# Side-chain replacements in a nanobody against a glyoxalase-like protein

The target was a glyoxalase-like domain-containing protein from Actinomycetes. Its site spanned helices, strands and loops, and combined aromatic and proline side chains with several acidic residues and an arginine.

Target sequence: MSTIKQFQVTFDCADPVRLAAFWCEVLGYVMPEVPEGFATWEECFRSLPPEDAIYFACTDPTDVAPRLLFQRVPEGKVAKNRVHLDVRAGVGLVGDERLATLEAECARLMALGAKHVLTQRADGVNESCITMQDIEGNEFCLA

Starting nanobody, 113 residues: QVQLVESGGGLVQPGRSLRLSCAASGYIYNINYMAWYRQAPGKQRELVASIFRGGSASYADSVKGRFTISRDNGKNTVYLQMNSLKPEDTAVYYCNVGFGRYWGQGTQVTVSS

In silico complex, binder last:
């Protein structure tokens, strides 16, 4: 009995709504409709008792890719994550066009609060990729 | 996999009540937020009511005072008590969990004389 299992990615974080909004910008994911009476999910979460303000999520609107779940935890990040997401921003591109596309995406995400960590140029075996950190310091790659 | 089964829909006269339920089963993790949506013919799906695990609830203006959302956390089931039904409430009602990720198949509610 061998079946392919589905998976989900969970981020432990300080601010589930803010981090979800950032990852929506990265992936084109969406957040659910804000409940009536609130302008934003941030406003909604501020109105909730603490036990209701722990989890939030964003999803692929085409229902193909895994959901991202965001779980508020008291501890902060201490060291580099040993798992990261590869964001496929350069699919089908090579060489200078690929690098330029990844650099443009990097700049866009930096304007949203992400940080550049490292650009690895094409080396004859591997194509370029850019390592970044999200707004809570979680590493991810543009590839 | 997650399965959502809505029930309780039907044909009723204006002014009457219906109670919808939605039982969630399967690999259900972190069910913090549950919601009811509806979609009338030719219209976009709209959020009707939502509820957090601790009981904090919100309602669309068009249903406030008439509809009550509730949940049974032990059964992973969300309910929608619909009182004083109007023809305008005619729609397919969908439950939604997982902050938009998982949808039920829908249950038809028809309010007509």
């Amino acid at each position: 009995m061998s079946t392919i299992k589905q998976f989900q990615v969970t981020f432990d974080c300080a601010d589930p709504v803010r981090l979800a909004a950032f990852w929506c910008e990265v992936l084109g994911y969406v957040m659910p409709e804000v409940p009536e009476g609130f302008a934003t999910w941030e406003e909604c979460f501020r109105s909730l008792p603490p036990e209701d303000a722990i989890y939030f999520a964003c999803t692929d609107p085409t229902d193909v890719a895994p959901r991202l779940l965001f779980q508020r935890v008291p501890e902060g990040k201490v060291a580099k994550n040993r798992v990261h997401l590869d964001v496929r921003a350069g699919v089908g591109l090579v060489g200078d066009e690929r690098l330029a596309t990844l650099e443009a995406e990097c700049a866009r995400l930096m304007a949203l609060g992400a940080k550049h960590v490292l650009t690895q140029r094409a080396d004859g075996v591997n194509e370029s990729c850019i390592t970044m950190q999200d707004i809570e310091g979680n590493e991810f790659c543009l590839a | 996999q997650v399965q959502l089964v809505e029930s309780g829909g039907g044909l009723v006269q204006p002014g009457r009540s219906l109670r919808l339920s939605c039982a969630a089963s399967g690999y259900i993790y972190n069910i913090n937020y549950m919601a009811w949506y509806r979609q009338a013919p030719g219209k976009q799906r709209e959020l009707v009511a939502s509820i957090f695990r601790g009981g904090s609830a919100s309602y669309a203006d068009s249903v406030k005072g008439r509809f009550t959302i509730s949940r049974d956390n032990g059964k992973n089931t969300v309910y929608l008590q619909m009182n004083s039904l109007k023809p305008e409430d005619t729609a397919v009602y969908y439950c939604n969990v997982g902050f938009g990720r998982y949808w039920g198949q829908g249950t038809q509610v028809t309010v007509s004389s």

All structures and binding outcomes here were predicted computationally, not measured. Numbering is sequential along each chain and follows no antibody scheme.

At the start, the binder's CDR1 lay against target Pro35, Trp41 and Tyr55. CDR2 hydrogen-bonded to target Asp52 and rested its own Phe52 on a hydrophobic patch. CDR3 set Phe99 among target Pro32, Tyr55, Phe56 and Ala57, and also reached target Asp63 and Arg67. Each new design was made from the best so far, called the working design.

## G54N

With G54N in CDR2, predicted binding was far lower. The glycine backbone had hydrogen-bonded to target Asp52, but the asparagine variant could not be placed reliably, so there were no new contacts to explain the loss. Glycine stayed.

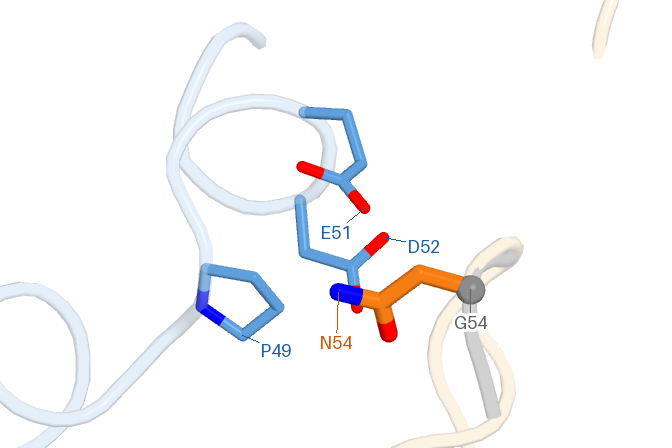
G54N laid onto the earlier pose, with the old residue gray, the new one orange, and target Pro49, Glu51 and Asp52 blue. In every panel, a dashed line is a polar contact in that particular model; some don't hold up in repeat predictions, and the text doesn't count them.

## G54L and G100V

The next design paired G54L with G100V in CDR3, and its computed affinity was lowered. Binder Leu54 kept the backbone bond and leaned on target Glu51 and Asp52, while Val100 grazed target Arg67, where glycine had made no lasting contact. However, binder Phe99 lost its packing against target Tyr55, as did binder Arg101 against target Arg67. A disturbed CDR3 may have outweighed the gains, though neither replacement could be blamed alone. Both were dropped.

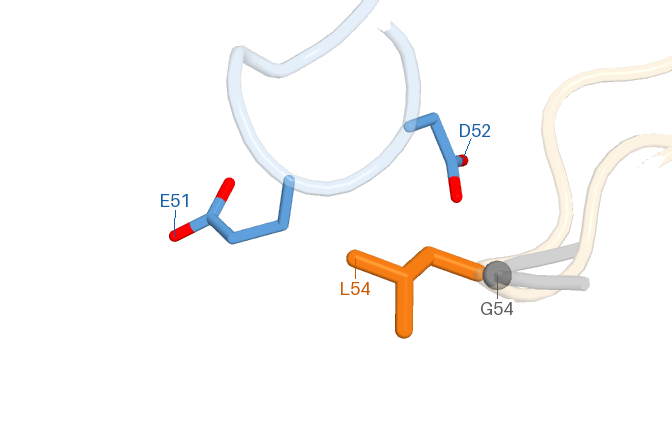
G54L beside target Glu51 and Asp52.

## S56L and Y59N

For S56L with Y59N, both in CDR2, the modelled interface was far worse than the working design's. Binder Ser56 had hydrogen-bonded to target Asp52, whereas Tyr59 had only brushed target Glu36. No dependable pose emerged. Leucine cannot replace the serine hydroxyl, a plausible cause, but the asparagine may also have contributed. Neither was kept.

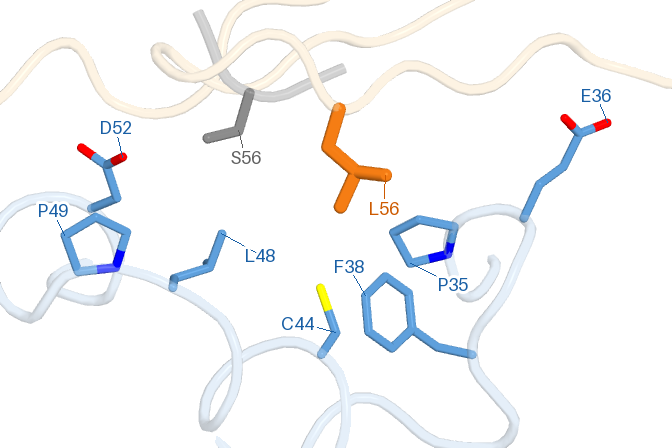
S56L with nearby target residues, including Pro35, Glu36, Leu48 and Asp52.

## Y29S and N30D

Judged against the working design, Y29S with N30D in CDR1 improved predicted binding. Binder Asn30 had packed against and hydrogen-bonded to target Tyr55; Asp30 instead formed a salt bridge with target Arg67 and lay against Leu69. Binder Ser29 lightly touched target Tyr55, where the tyrosine it replaced had lacked a steady partner. The new charge pair was an appealing explanation, although it was not tested separately. Both replacements were carried forward.

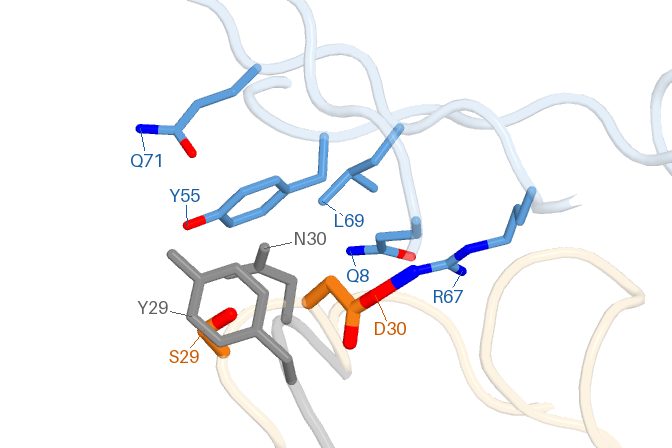
Y29S and N30D near target Gln8, Tyr55, Arg67, Leu69 and Gln71.

## G98R and R101G

With G98R and R101G in CDR3, expected binding was much lower. The backbone of binder Gly98 had hydrogen-bonded to target Arg67, while Arg101 had packed against target Thr59 and Arg67 and paired with Asp63. The variant had no trustworthy pose, perhaps because it both removed a salt bridge and brought positive charge toward target Arg67. It was set aside.

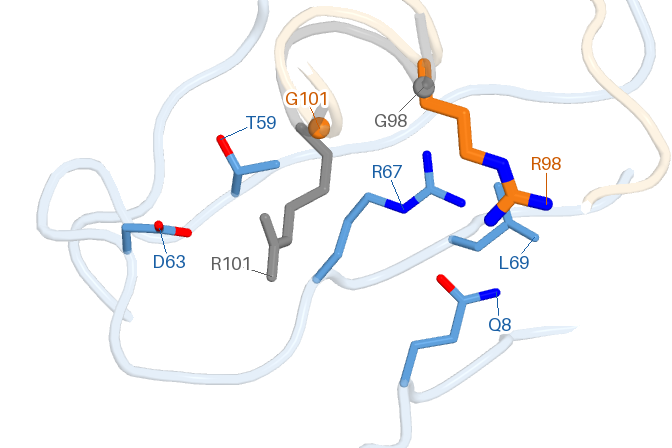
G98R and R101G laid onto the earlier pose, near target Thr59, Asp63 and Arg67.

## Y33K

Next came Y33K in CDR1, which sharply lowered the computed affinity. The binder's tyrosine had rested against target Pro35 and Trp41, and the lysine variant found no convincing placement. A flexible, charged chain was presumably a poor substitute for a flat ring against those nonpolar surfaces. Tyrosine stayed.

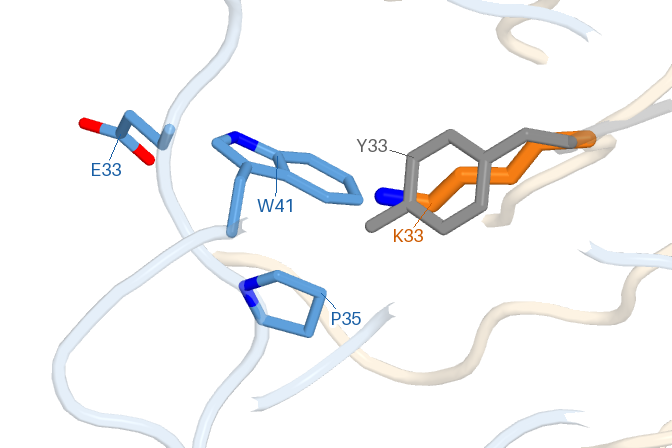
Y33K beside target Glu33, Pro35 and Trp41.

## F99Y

The modelled interface for F99Y in CDR3 was better than the working design's. Tyrosine preserved the phenylalanine's packing against target Pro32, Trp41, Tyr55, Phe56 and Ala57, and added a hydrogen bond to the backbone of Tyr55. The gain probably came from adding a polar interaction without sacrificing the aromatic fit. Tyr99 entered the working design.

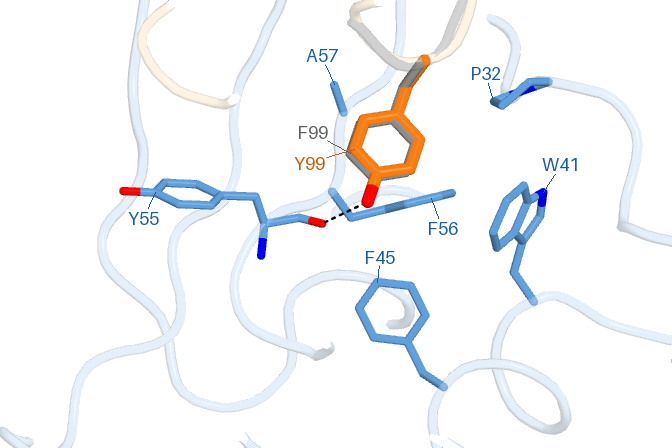
F99Y among target Pro32, Trp41, Phe45, Tyr55, Phe56 and Ala57.

## Y99R

Against that new working design, Y99R greatly diminished predicted binding. Binder Tyr99 had supplied both broad packing and a hydrogen bond, and with arginine the complex could not be modelled confidently. Arginine can donate hydrogen bonds too, so this largely hydrophobic pocket seemed to need an uncharged ring. Tyrosine was retained.

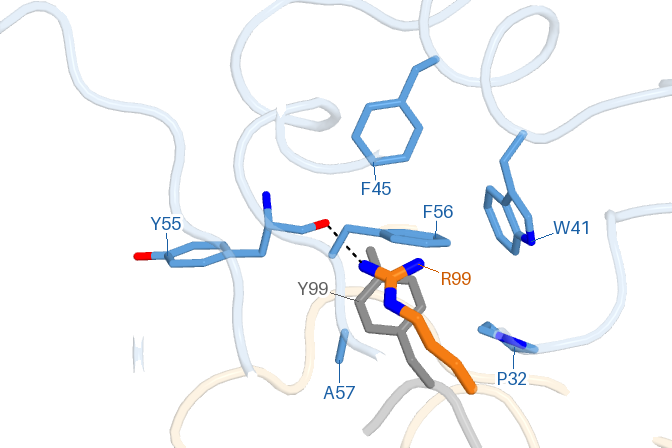
Y99R among target Pro32, Trp41, Phe45, Tyr55, Phe56 and Ala57.

## G98D

For G98D in CDR3, computed binding was far lower. The aspartate formed a salt bridge with target Arg67 in place of glycine's backbone hydrogen bond. Meanwhile, binder Arg101 lost its packing against target Thr59 and its salt bridge with Asp63, and sat close to the like charge of Arg67. The new ion pair apparently cost more in the surrounding loop than it returned, and it was not kept.

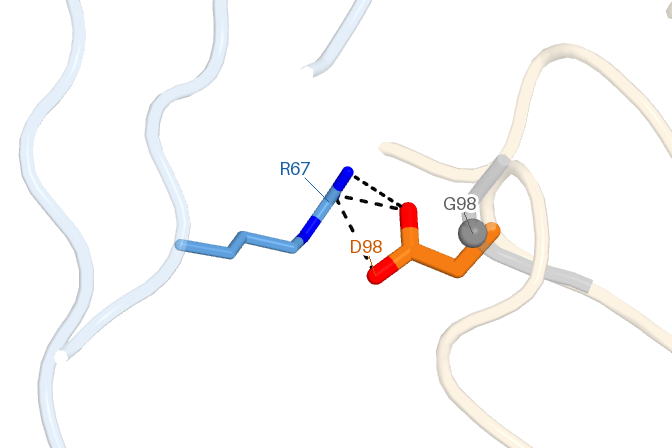
G98D beside target Arg67.

## F52L

Then came F52L in CDR2, and the expected affinity fell steeply. The binder's phenylalanine had spanned target Cys44, Phe45, Leu48 and Asp52, while the leucine variant had no reliable pose. Since leucine is also hydrophobic, the ring's breadth and shape probably mattered. Phenylalanine stayed.

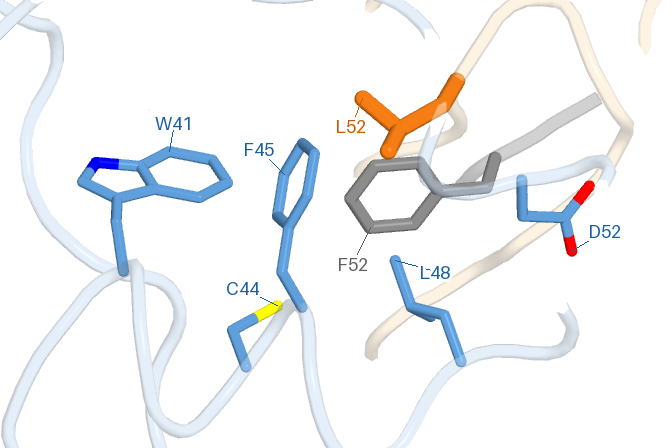
F52L with target Trp41, Cys44, Phe45, Leu48 and Asp52.

## S50W and F52R

The predicted interface for S50W with F52R, both in CDR2, was far worse than the working design's. Binder Ser50 had just reached target Pro35, and Phe52 had covered the hydrophobic patch around target Phe45. The variant could not be positioned with confidence. Tryptophan may have crowded the interface, arginine may have suited the patch poorly, or both. The pair was discarded.

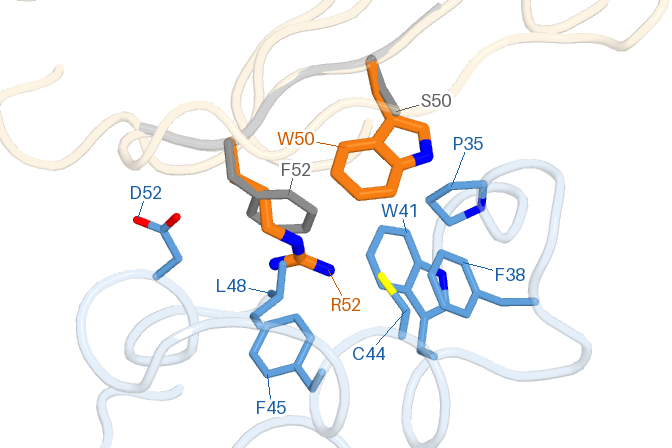
S50W and F52R laid onto the earlier pose, near target Pro35, Trp41, Phe45 and Asp52.

## Y59L

Compared with the working design, Y59L in CDR2 conferred improved binding in the prediction. Tyrosine and leucine each made only glancing contact with target Glu36, so the contacts did not explain the gain. Leu59 was carried forward.

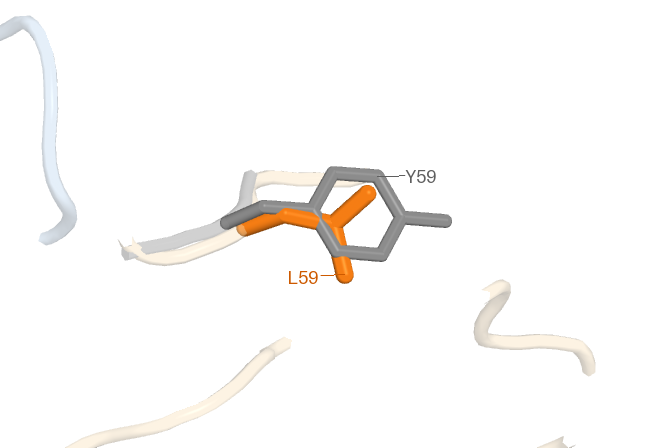
Y59L, with no target residue close enough to be drawn.

## G54S

With G54S, predicted binding held about steady. Serine kept the backbone hydrogen bond to target Asp52 and added one from its side chain, which may have done little more than replace a bond to water. The working design kept glycine.

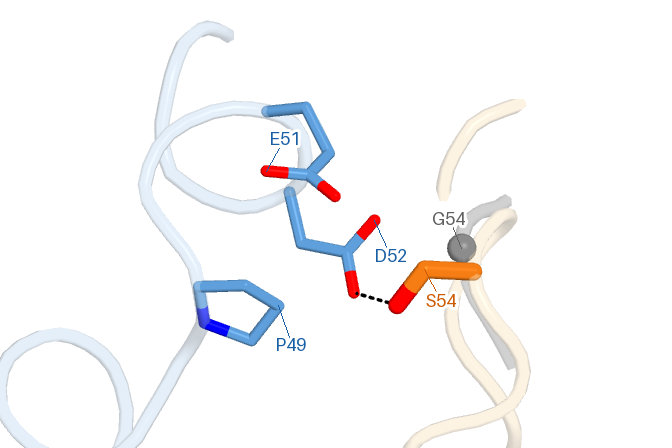
G54S beside target Pro49, Glu51 and Asp52.

## G98D and Y99F

Combining G98D with the reversion Y99F lowered the modelled affinity. Binder Asp98 made both a salt bridge and a backbone hydrogen bond with target Arg67. Binder Phe99 also bonded to that arginine through its backbone, but lacked tyrosine's hydrogen bond to target Tyr55 and its contact with Ala57.

Elsewhere, binder Asp30 lost its salt bridge, Tyr33 left target Pro35, and Arg101 left target Thr59 and lay near the positive charge of Arg67. The binder's two aspartates may have competed for the same arginine, though the reversion could also have contributed. Neither replacement was kept.

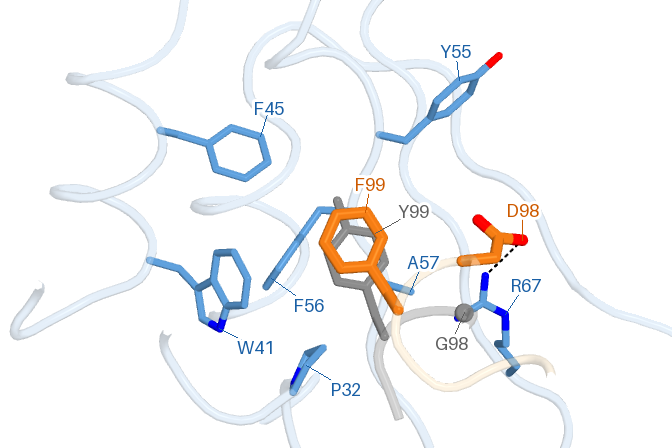
G98D and Y99F with target residues including Pro32, Tyr55, Ala57 and Arg67.

## I31L and G54S

For I31L in CDR1 together with G54S, the computed interface was better than the working design's. Binder Ser54 again bonded to target Asp52 through backbone and side chain, while neither isoleucine nor leucine at position 31 touched the target consistently. Binder Ile28 gained packing against target Tyr55, and Tyr99 lost its contact with target Trp41. Because G54S alone had been about neutral, Leu31 may have helped by adjusting CDR1, on its own or in concert with the serine. Both were kept.

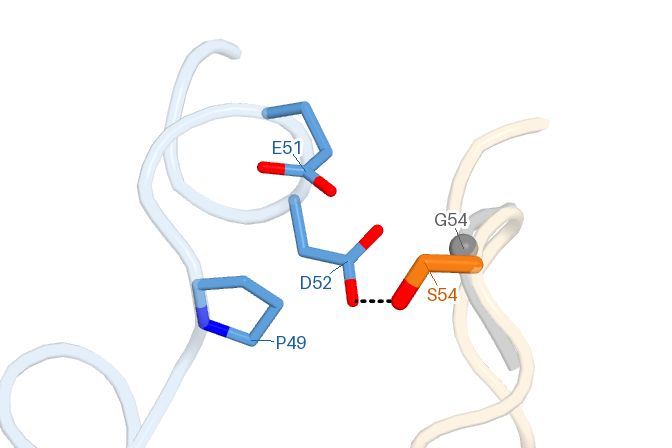
G54S in the paired design, beside target Pro49, Glu51 and Asp52.

## The final design and the target's preferences

The best design carried Y29S, N30D, I31L, G54S, Y59L and F99Y. It had a confidently modelled interface and was predicted to bind far better than the starting nanobody.

Final sequence: QVQLVESGGGLVQPGRSLRLSCAASGYISDLNYMAWYRQAPGKQRELVASIFRSGSASLADSVKGRFTISRDNGKNTVYLQMNSLKPEDTAVYYCNVGYGRYWGQGTQVTVSS

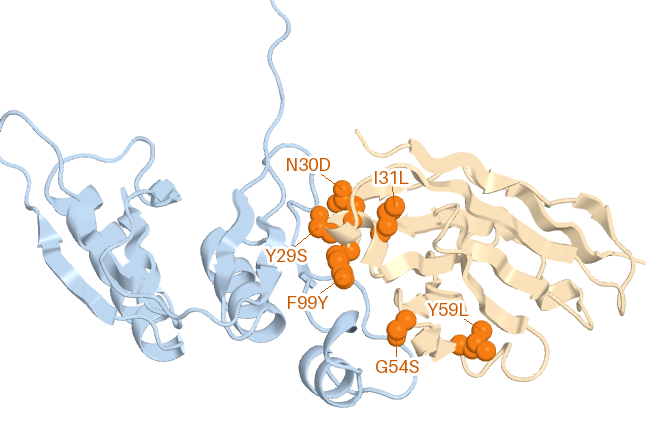
The whole final complex, with the target pale blue, the binder pale orange, and side chains that differ from the start as orange spheres.

The predictions favored aromatic rings at three binder positions: Tyr33 against target Trp41, Phe52 on the patch around target Phe45, and Tyr99 among target Pro32, Tyr55, Phe56 and Ala57. Every design with a positive charge at one of these positions fared far worse, as did the one with leucine at 52.

Around those rings, they favored well-placed polar partners. Binder Ser56 and a glycine or serine at 54 suited target Asp52, binder Asp30 and the Gly98 backbone engaged target Arg67, and binder Arg101 paired with target Asp63. The leucines at binder positions 31 and 59 belonged to improved designs despite little or no contact. The predictions argued against asparagine at binder position 54 and against charged residues at 98, where even a new salt bridge came with the loss of neighbouring contacts.